# Designing a nanobody against an actinomycete transcriptional activator

Target, a transcriptional activator from Actinomycetes: MLDGTEAVKRASQFELPADTPRERVGHHWIDLARGQLYHGDRRQALVALQKARRIAPSQTRYHPMVHETIRVLVHHEHRRSDTLSGFARWIGLKL

Starting nanobody, numbered sequentially along the chain: EVQLVESGGGVVQPGGSLRLSCVASRINFRDSVMAWYRQTPGNQRDWLATILDTGGTVYADSVKGRFTVSRDNAKNTVYLQMNSLRPEDTALYYCRDIYNDYWGQGTLVTVSS

Modelled complex:
């Protein structure tokens, strides 16, 4: 598992040609979400995961790093947004 | 229409400094993740630095210690301070909104005696 700094570096270095398979684009957003979480930007981590969900829903729904990221967000949120709660339910996390 | 406009490029001698600016319009800048890249003719763009909406920064090894990225949310602007410039830093410099994949048109930096 890459640390958050390396995840941000990978996502930043990756230019996505127009014909990039959707699963690879989804991985880009998942990597960036992990980097955002590592740097304490919980709101943007969720934004990146929402982009991954839109692009590659099956990959995102079952990805271990998505589950870990959402679990951390749920643990730290004083008051959970509808978006976070809906995402957690979608991947099967009990709240 | 979303626009990213870079400026501050020019001609500078080796060892000199330049500060590039990238002004963003019609995006949610406070929540953006912004990055700088450069490109020489015939080559792919090289990533240089990324700044998160929180102000956290990450640098490519090739520029760490010489380049500093910063942001001013009140002015919708991201900056690249370039010090100790070398001839190999000559390139067209671009800013990018990573999450929305918007790019500026670039600003040219030439380092030569």
């Amino acid at each position: 598992m890459l640390d958050g700094t390396e995840a941000v570096k990978r996502a930043s270095q990756f230019e996505l040609p127009a014909d990039t398979p959707r699963e690879r684009v989804g991985h880009h957003w998942i990597d960036l979400a992990r980097g955002q979480l590592y740097h304490g930007d919980r709101r943007q981590a969720l934004v990146a995961l929402q982009k991954a969900r839109r692009i590659a829903p099956s990959q995102t729904r079952y990805h271990p790093m998505v589950h870990e990221t959402i679990r951390v967000l749920v643990h730290h949120e004083h008051r959970r947004s509808d978006t976070l709660s809906g995402f957690a339910r979608w991947i099967g996390l009990k709240l | 229409e979303v626009q990213l406009v870079e400026s501050g490029g020019g001609v500078v001698q080796p060892g000199g400094s330049l500060r590039l600016s990238c002004v963003a319009s019609r995006i949610n800048f406070r929540d953006s993740v912004m990055a700088w890249y450069r490109q020489t003719p015939g080559n792919q763009r090289d990533w240089l630095a990324t700044i998160l909406d929180t102000g956290g920064t990450v640098y490519a090894d090739s520029v760490k210690g010489r380049f500093t990225v910063s942001r001013d949310n009140a002015k919708n602007t991201v900056y690249l301070q370039m010090n100790s410039l070398r001839p190999e830093d000559t390139a067209l410099y671009y800013c990018r909104d990573i999450y929305n994949d918007y790019w500026g048109q670039g600003t040219l930096v030439t380092v030569s005696s």

All structures and binding outcomes here come from computation rather than measurement.

## The CDR3 and CDR2 loops

Problem: What does I98E in the binder's CDR3 do?

Solution: It is predicted to weaken binding. Neither design has a reliable pose, so contacts cannot explain why. The starting sequence remains the current lead.

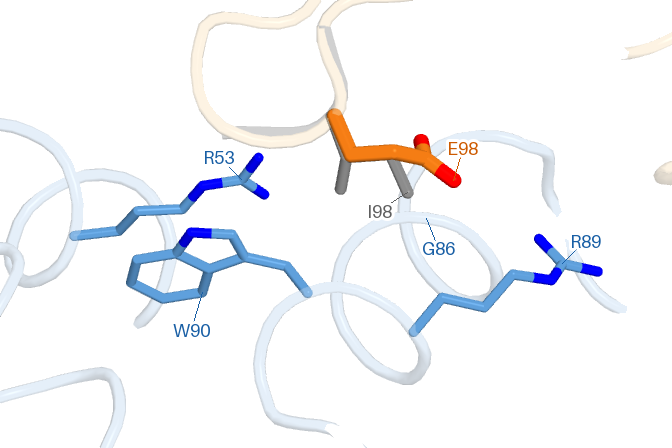
I98E, with the old binder overlaid on the new pose near target Arg89 and Trp90 (old side chain gray, new orange, target blue). Only one of the repeated predictions is pictured each time, with dashes for its possible hydrogen bonds; a bond that most other predictions lack is treated as absent in the text.

Problem: How does D53G in CDR2 fare?

Solution: Predicted binding is far stronger, and this becomes the current lead. A credible pose emerges, with the Gly53 backbone hydrogen-bonding to target Asp41. Removing the binder's aspartate plausibly relieves crowding or repulsion beside that acid.

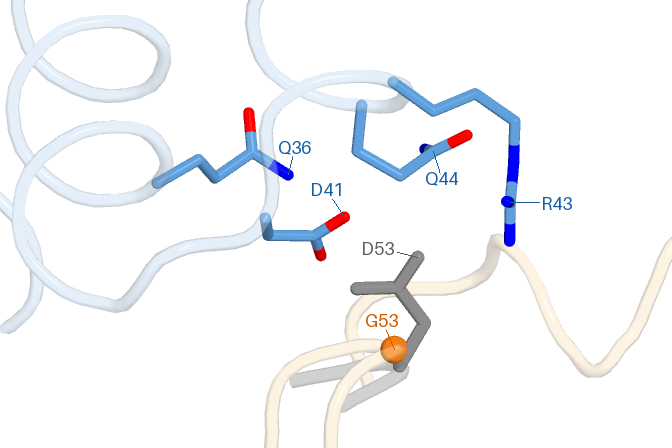
D53G with target Gln36, Asp41, Arg43 and Gln44.

Problem: What about T54N next door?

Solution: Predicted binding is essentially unchanged, so threonine stays. Asn54 trades packing against target Asp41 for a hydrogen bond to the target's His39 backbone. Losses elsewhere, including the bond from binder Gly53, may cancel any gain.

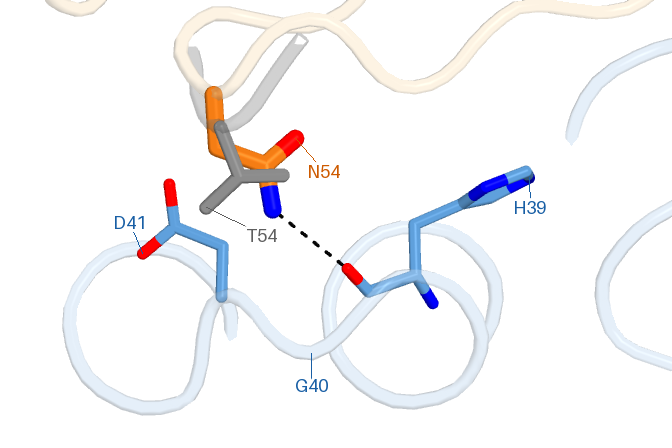
T54N with target His39, Gly40 and Asp41.

Problem: What happens when G53L joins I98L and Y99N in CDR3?

Solution: The set is computed to be highly unfavorable and is dropped. In the current lead, Gly53 bonds to target Asp41, Ile98 touches target Ser12, and Tyr99 lies against target Trp29, Leu32 and their neighbors. The variant has no dependable pose, and no single substitution can be blamed.

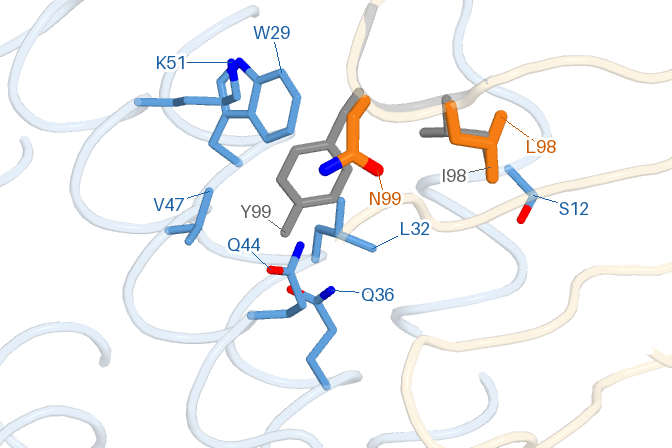
Y99N and I98L overlaid on the earlier pose, with target Ser12, Trp29 and Leu32.

Problem: How does V58Q in CDR2 affect the complex?

Solution: It is predicted to destabilize it greatly, so valine stays. Val58 rests against helical target residues Thr5, Val8 and Lys9, whereas glutamine yields no trustworthy pose. A longer, polar side chain probably suits this patch poorly.

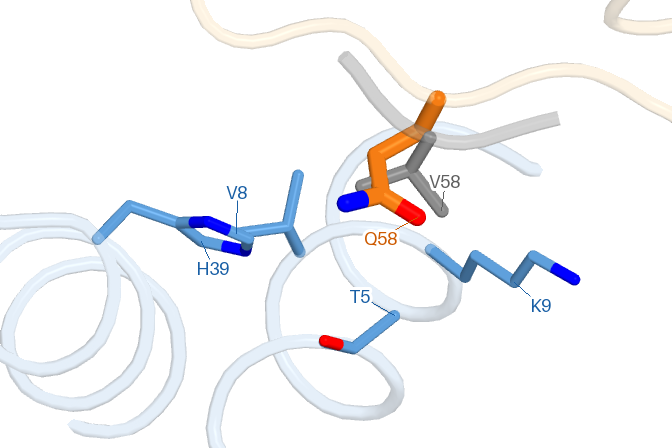
V58Q with target Thr5, Val8 and Lys9.

## CDR1 and the neighboring loops

Problem: What comes of D31S and V33I in CDR1, together with T54N?

Solution: Predicted binding is stronger, and all three enter the current lead. Ser31 gives up aspartate's salt bridge to target Arg43 but still touches target Gln44. Where valine only grazed target Gln36, Ile33 packs against both it and Leu32. Asn54 bonds to the target's His39 backbone. T54N alone was neutral, which suggests the CDR1 pair contributes, though their shares are unknown.

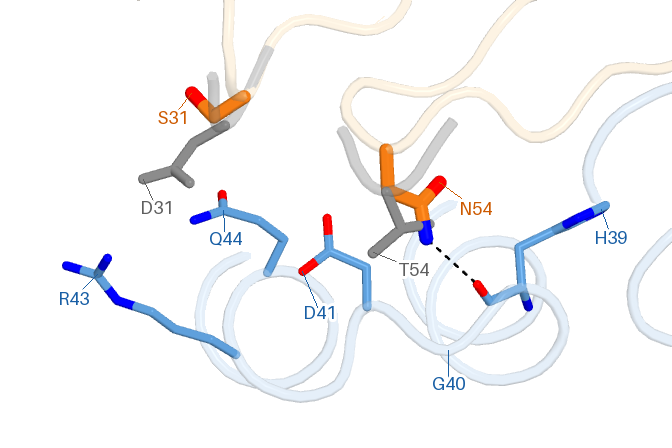
T54N and D31S with target His39, Asp41, Arg43 and Gln44.

Problem: How does T57Y in CDR2 fare with R96I and D101S in CDR3?

Solution: Together they are predicted to weaken binding severely and are discarded. Binder Thr57 only brushed target His39, but binder Arg96 bonded to the target backbone at Ser12 and Phe14, and binder Asp101 at Leu16. No reliable pose remains. Isoleucine's side chain cannot hydrogen-bond, which is one possible cause.

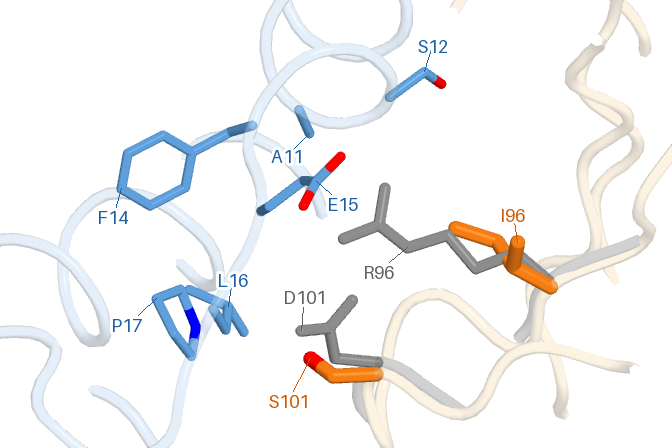
R96I and D101S overlaid on the earlier pose, with target Ser12, Phe14 and Leu16.

Problem: What does I33M in CDR1 do?

Solution: Predicted binding is much weaker, so isoleucine stays. Met33 keeps target Leu32 but exchanges Gln36 for Val8, and several of the binder's CDR3 contacts disappear. The longer, flexible side chain may disturb how that loop sits.

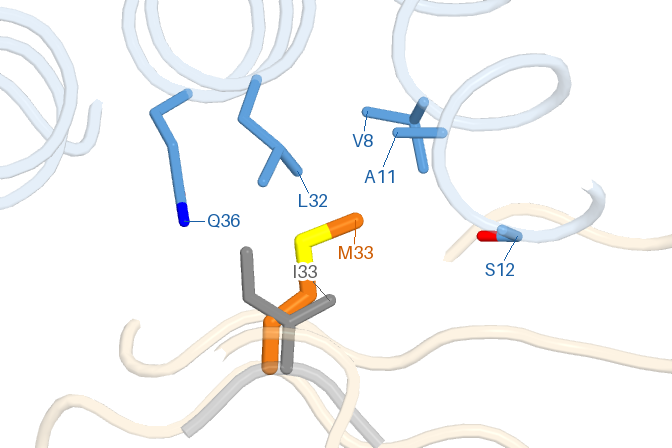
I33M with target Val8, Leu32 and Gln36.

## CDR3 and its surroundings

Problem: What is the effect of R96I, I98L and Y99D together?

Solution: This combination is computed to be very unfavorable and is not kept. It alters Arg96, which bonded to the target backbone, Ile98, which met target Ser12 and Leu32, and Tyr99, which lay against target Trp29 and Lys51. As in the earlier round containing R96I, the pose becomes uncertain, but neither round isolates that substitution.

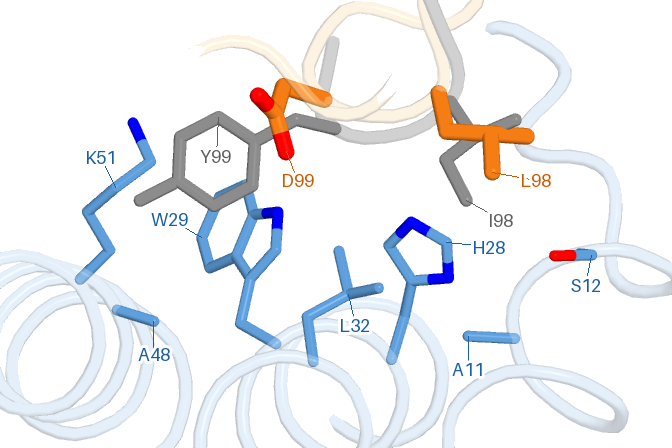
Y99D and I98L overlaid on the earlier pose, with target Ser12, Trp29, Leu32 and Lys51.

Problem: How does D101N perform?

Solution: It is predicted to strengthen binding and joins the current lead. Asn101 keeps the hydrogen bond to the target's Leu16 backbone and adds one at Glu15. The amide can donate to backbone carbonyls, and it likely helps to shed a negative charge near that glutamate. Elsewhere, some contacts fade while binder Asp61 regains a salt bridge to target Lys9.

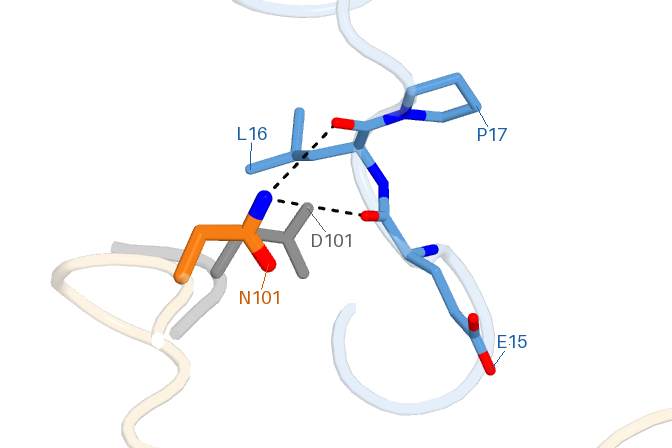
D101N with target Glu15, Leu16 and Pro17.

Problem: What follows from G56N in CDR2, combined with Y99V and N101R?

Solution: They are predicted to destabilize the complex sharply, and none is retained. Asn56 gains a bond to the target's His39 backbone, while Val99 keeps target Trp29 but loses Lys51. Arg101 shifts from target Glu15 toward Pro17 and Ala18, and binder Arg96 loses its bond to target Ser12. The long arginine may fit poorly, but its effect is not separated from the others.

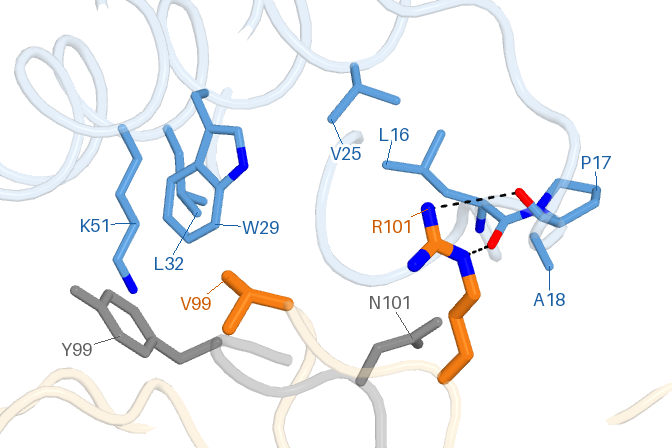
Y99V and N101R with target Leu16, Pro17, Trp29 and Lys51.

Problem: What does I98F do?

Solution: Predicted binding is stronger, making this the current lead. Phe98 touches target Ser12 and Leu32 just as isoleucine did, so the contacts alone do not explain the gain. The ring may fill the space between these helical residues more completely.

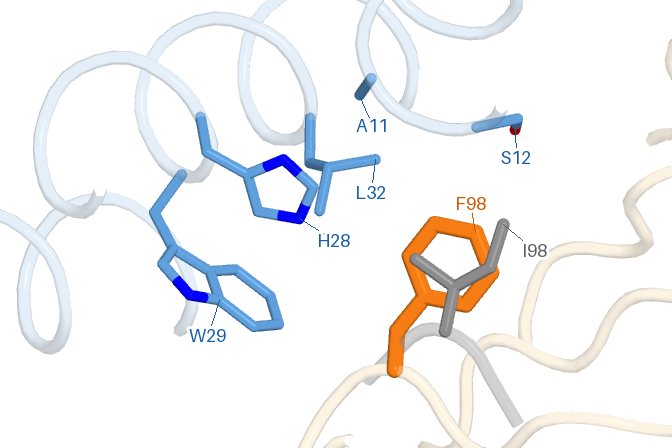
I98F with target Ser12, His28, Trp29 and Leu32.

## Across the three loops

Problem: How does G56S in CDR2 fare?

Solution: The computed effect is about neutral, and glycine stays. Ser56 packs against target His39 and bonds to its backbone, where glycine hardly reached. The new bond may merely replace one with water.

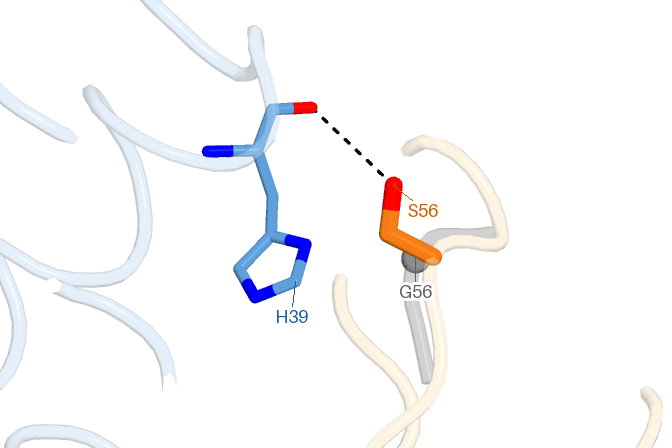
G56S with target His39.

Problem: What does Y99N do by itself?

Solution: Predicted binding barely moves, so tyrosine remains. Tyr99 lies against target Trp29, Val47 and Lys51, whereas asparagine only skims Trp29 and Lys51. The ring's packing apparently contributes less than its extent suggests.

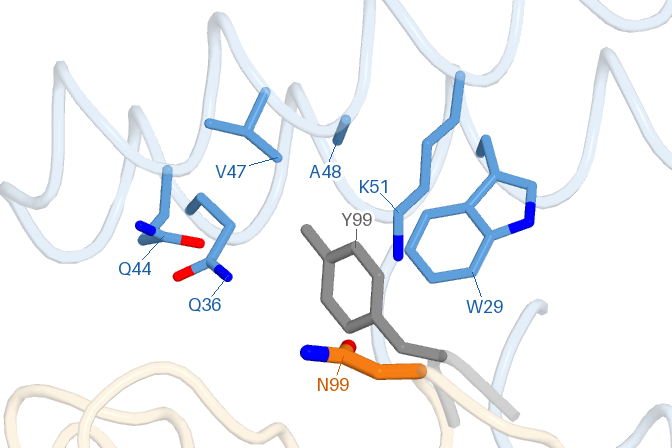
Y99N with target Trp29, Val47 and Lys51.

Problem: And Y99W?

Solution: It leaves predicted binding about level and is not adopted. Trp99 keeps tyrosine's partners and adds a backbone hydrogen bond to target Lys51. Since smaller and larger residues perform alike, this position seems tolerant.

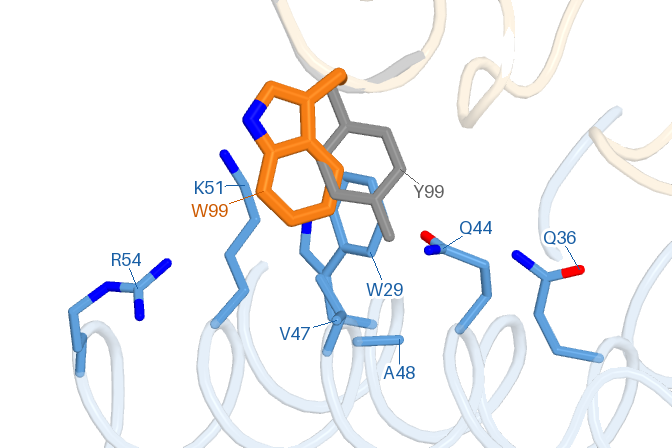
Y99W with target Trp29, Val47 and Lys51.

Problem: What happens with I33E in CDR1?

Solution: It is computed to be strongly unfavorable, and isoleucine stays. Glu33 hydrogen-bonds to target Gln36 but abandons Leu32 and brings its negative charge close to target Asp41. Lost hydrophobic packing and repulsion probably outweigh the new bond.

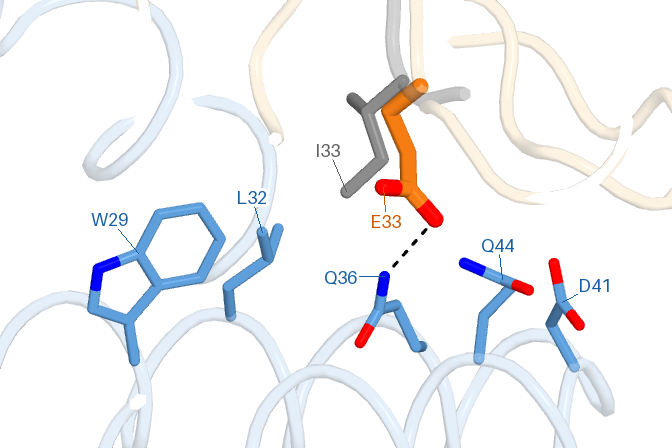
I33E with target Leu32, Gln36 and Asp41.

## What this target wants from a binder

The best design carries D31S, V33I, D53G, T54N, I98F and D101N. Its modelled interface is confident, and its predicted binding is far stronger than the start's.

Final nanobody: EVQLVESGGGVVQPGGSLRLSCVASRINFRSSIMAWYRQTPGNQRDWLATILGNGGTVYADSVKGRFTVSRDNAKNTVYLQMNSLRPEDTALYYCRDFYNNYWGQGTLVTVSS

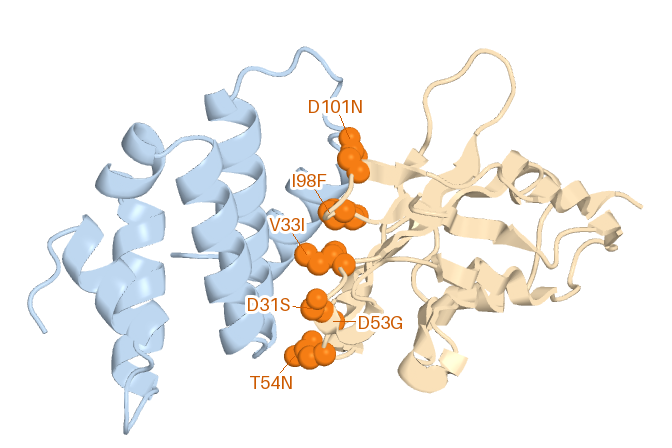
The final complex, with the target pale blue, the binder pale orange and the substituted side chains as orange spheres.

On the target's helices, the predictions favor hydrophobic binder residues: compact, branched Ile33 against Leu32, aromatic Phe98 against Ser12 and Leu32, and Val58 against Thr5, Val8 and Lys9. Beside the target's acidic loops, they favor small or neutral ones: Gly53 near Asp41, and Asn101 bonding to the backbone of Glu15 and Leu16.

Binder Arg96, which bonds to the target's Phe14 backbone, seems worth keeping, although it was never changed alone. The unaltered framework also takes part, with salt bridges from binder Arg45 to target Glu15 and from binder Asp61 to target Lys9. Binder positions 54, 56 and 99 tolerate the single substitutions tried.

The predictions argue against acidic side chains at binder positions 33, 53 and 101, methionine at 33 and glutamine at 58, and they show that an extra hydrogen bond need not improve a design.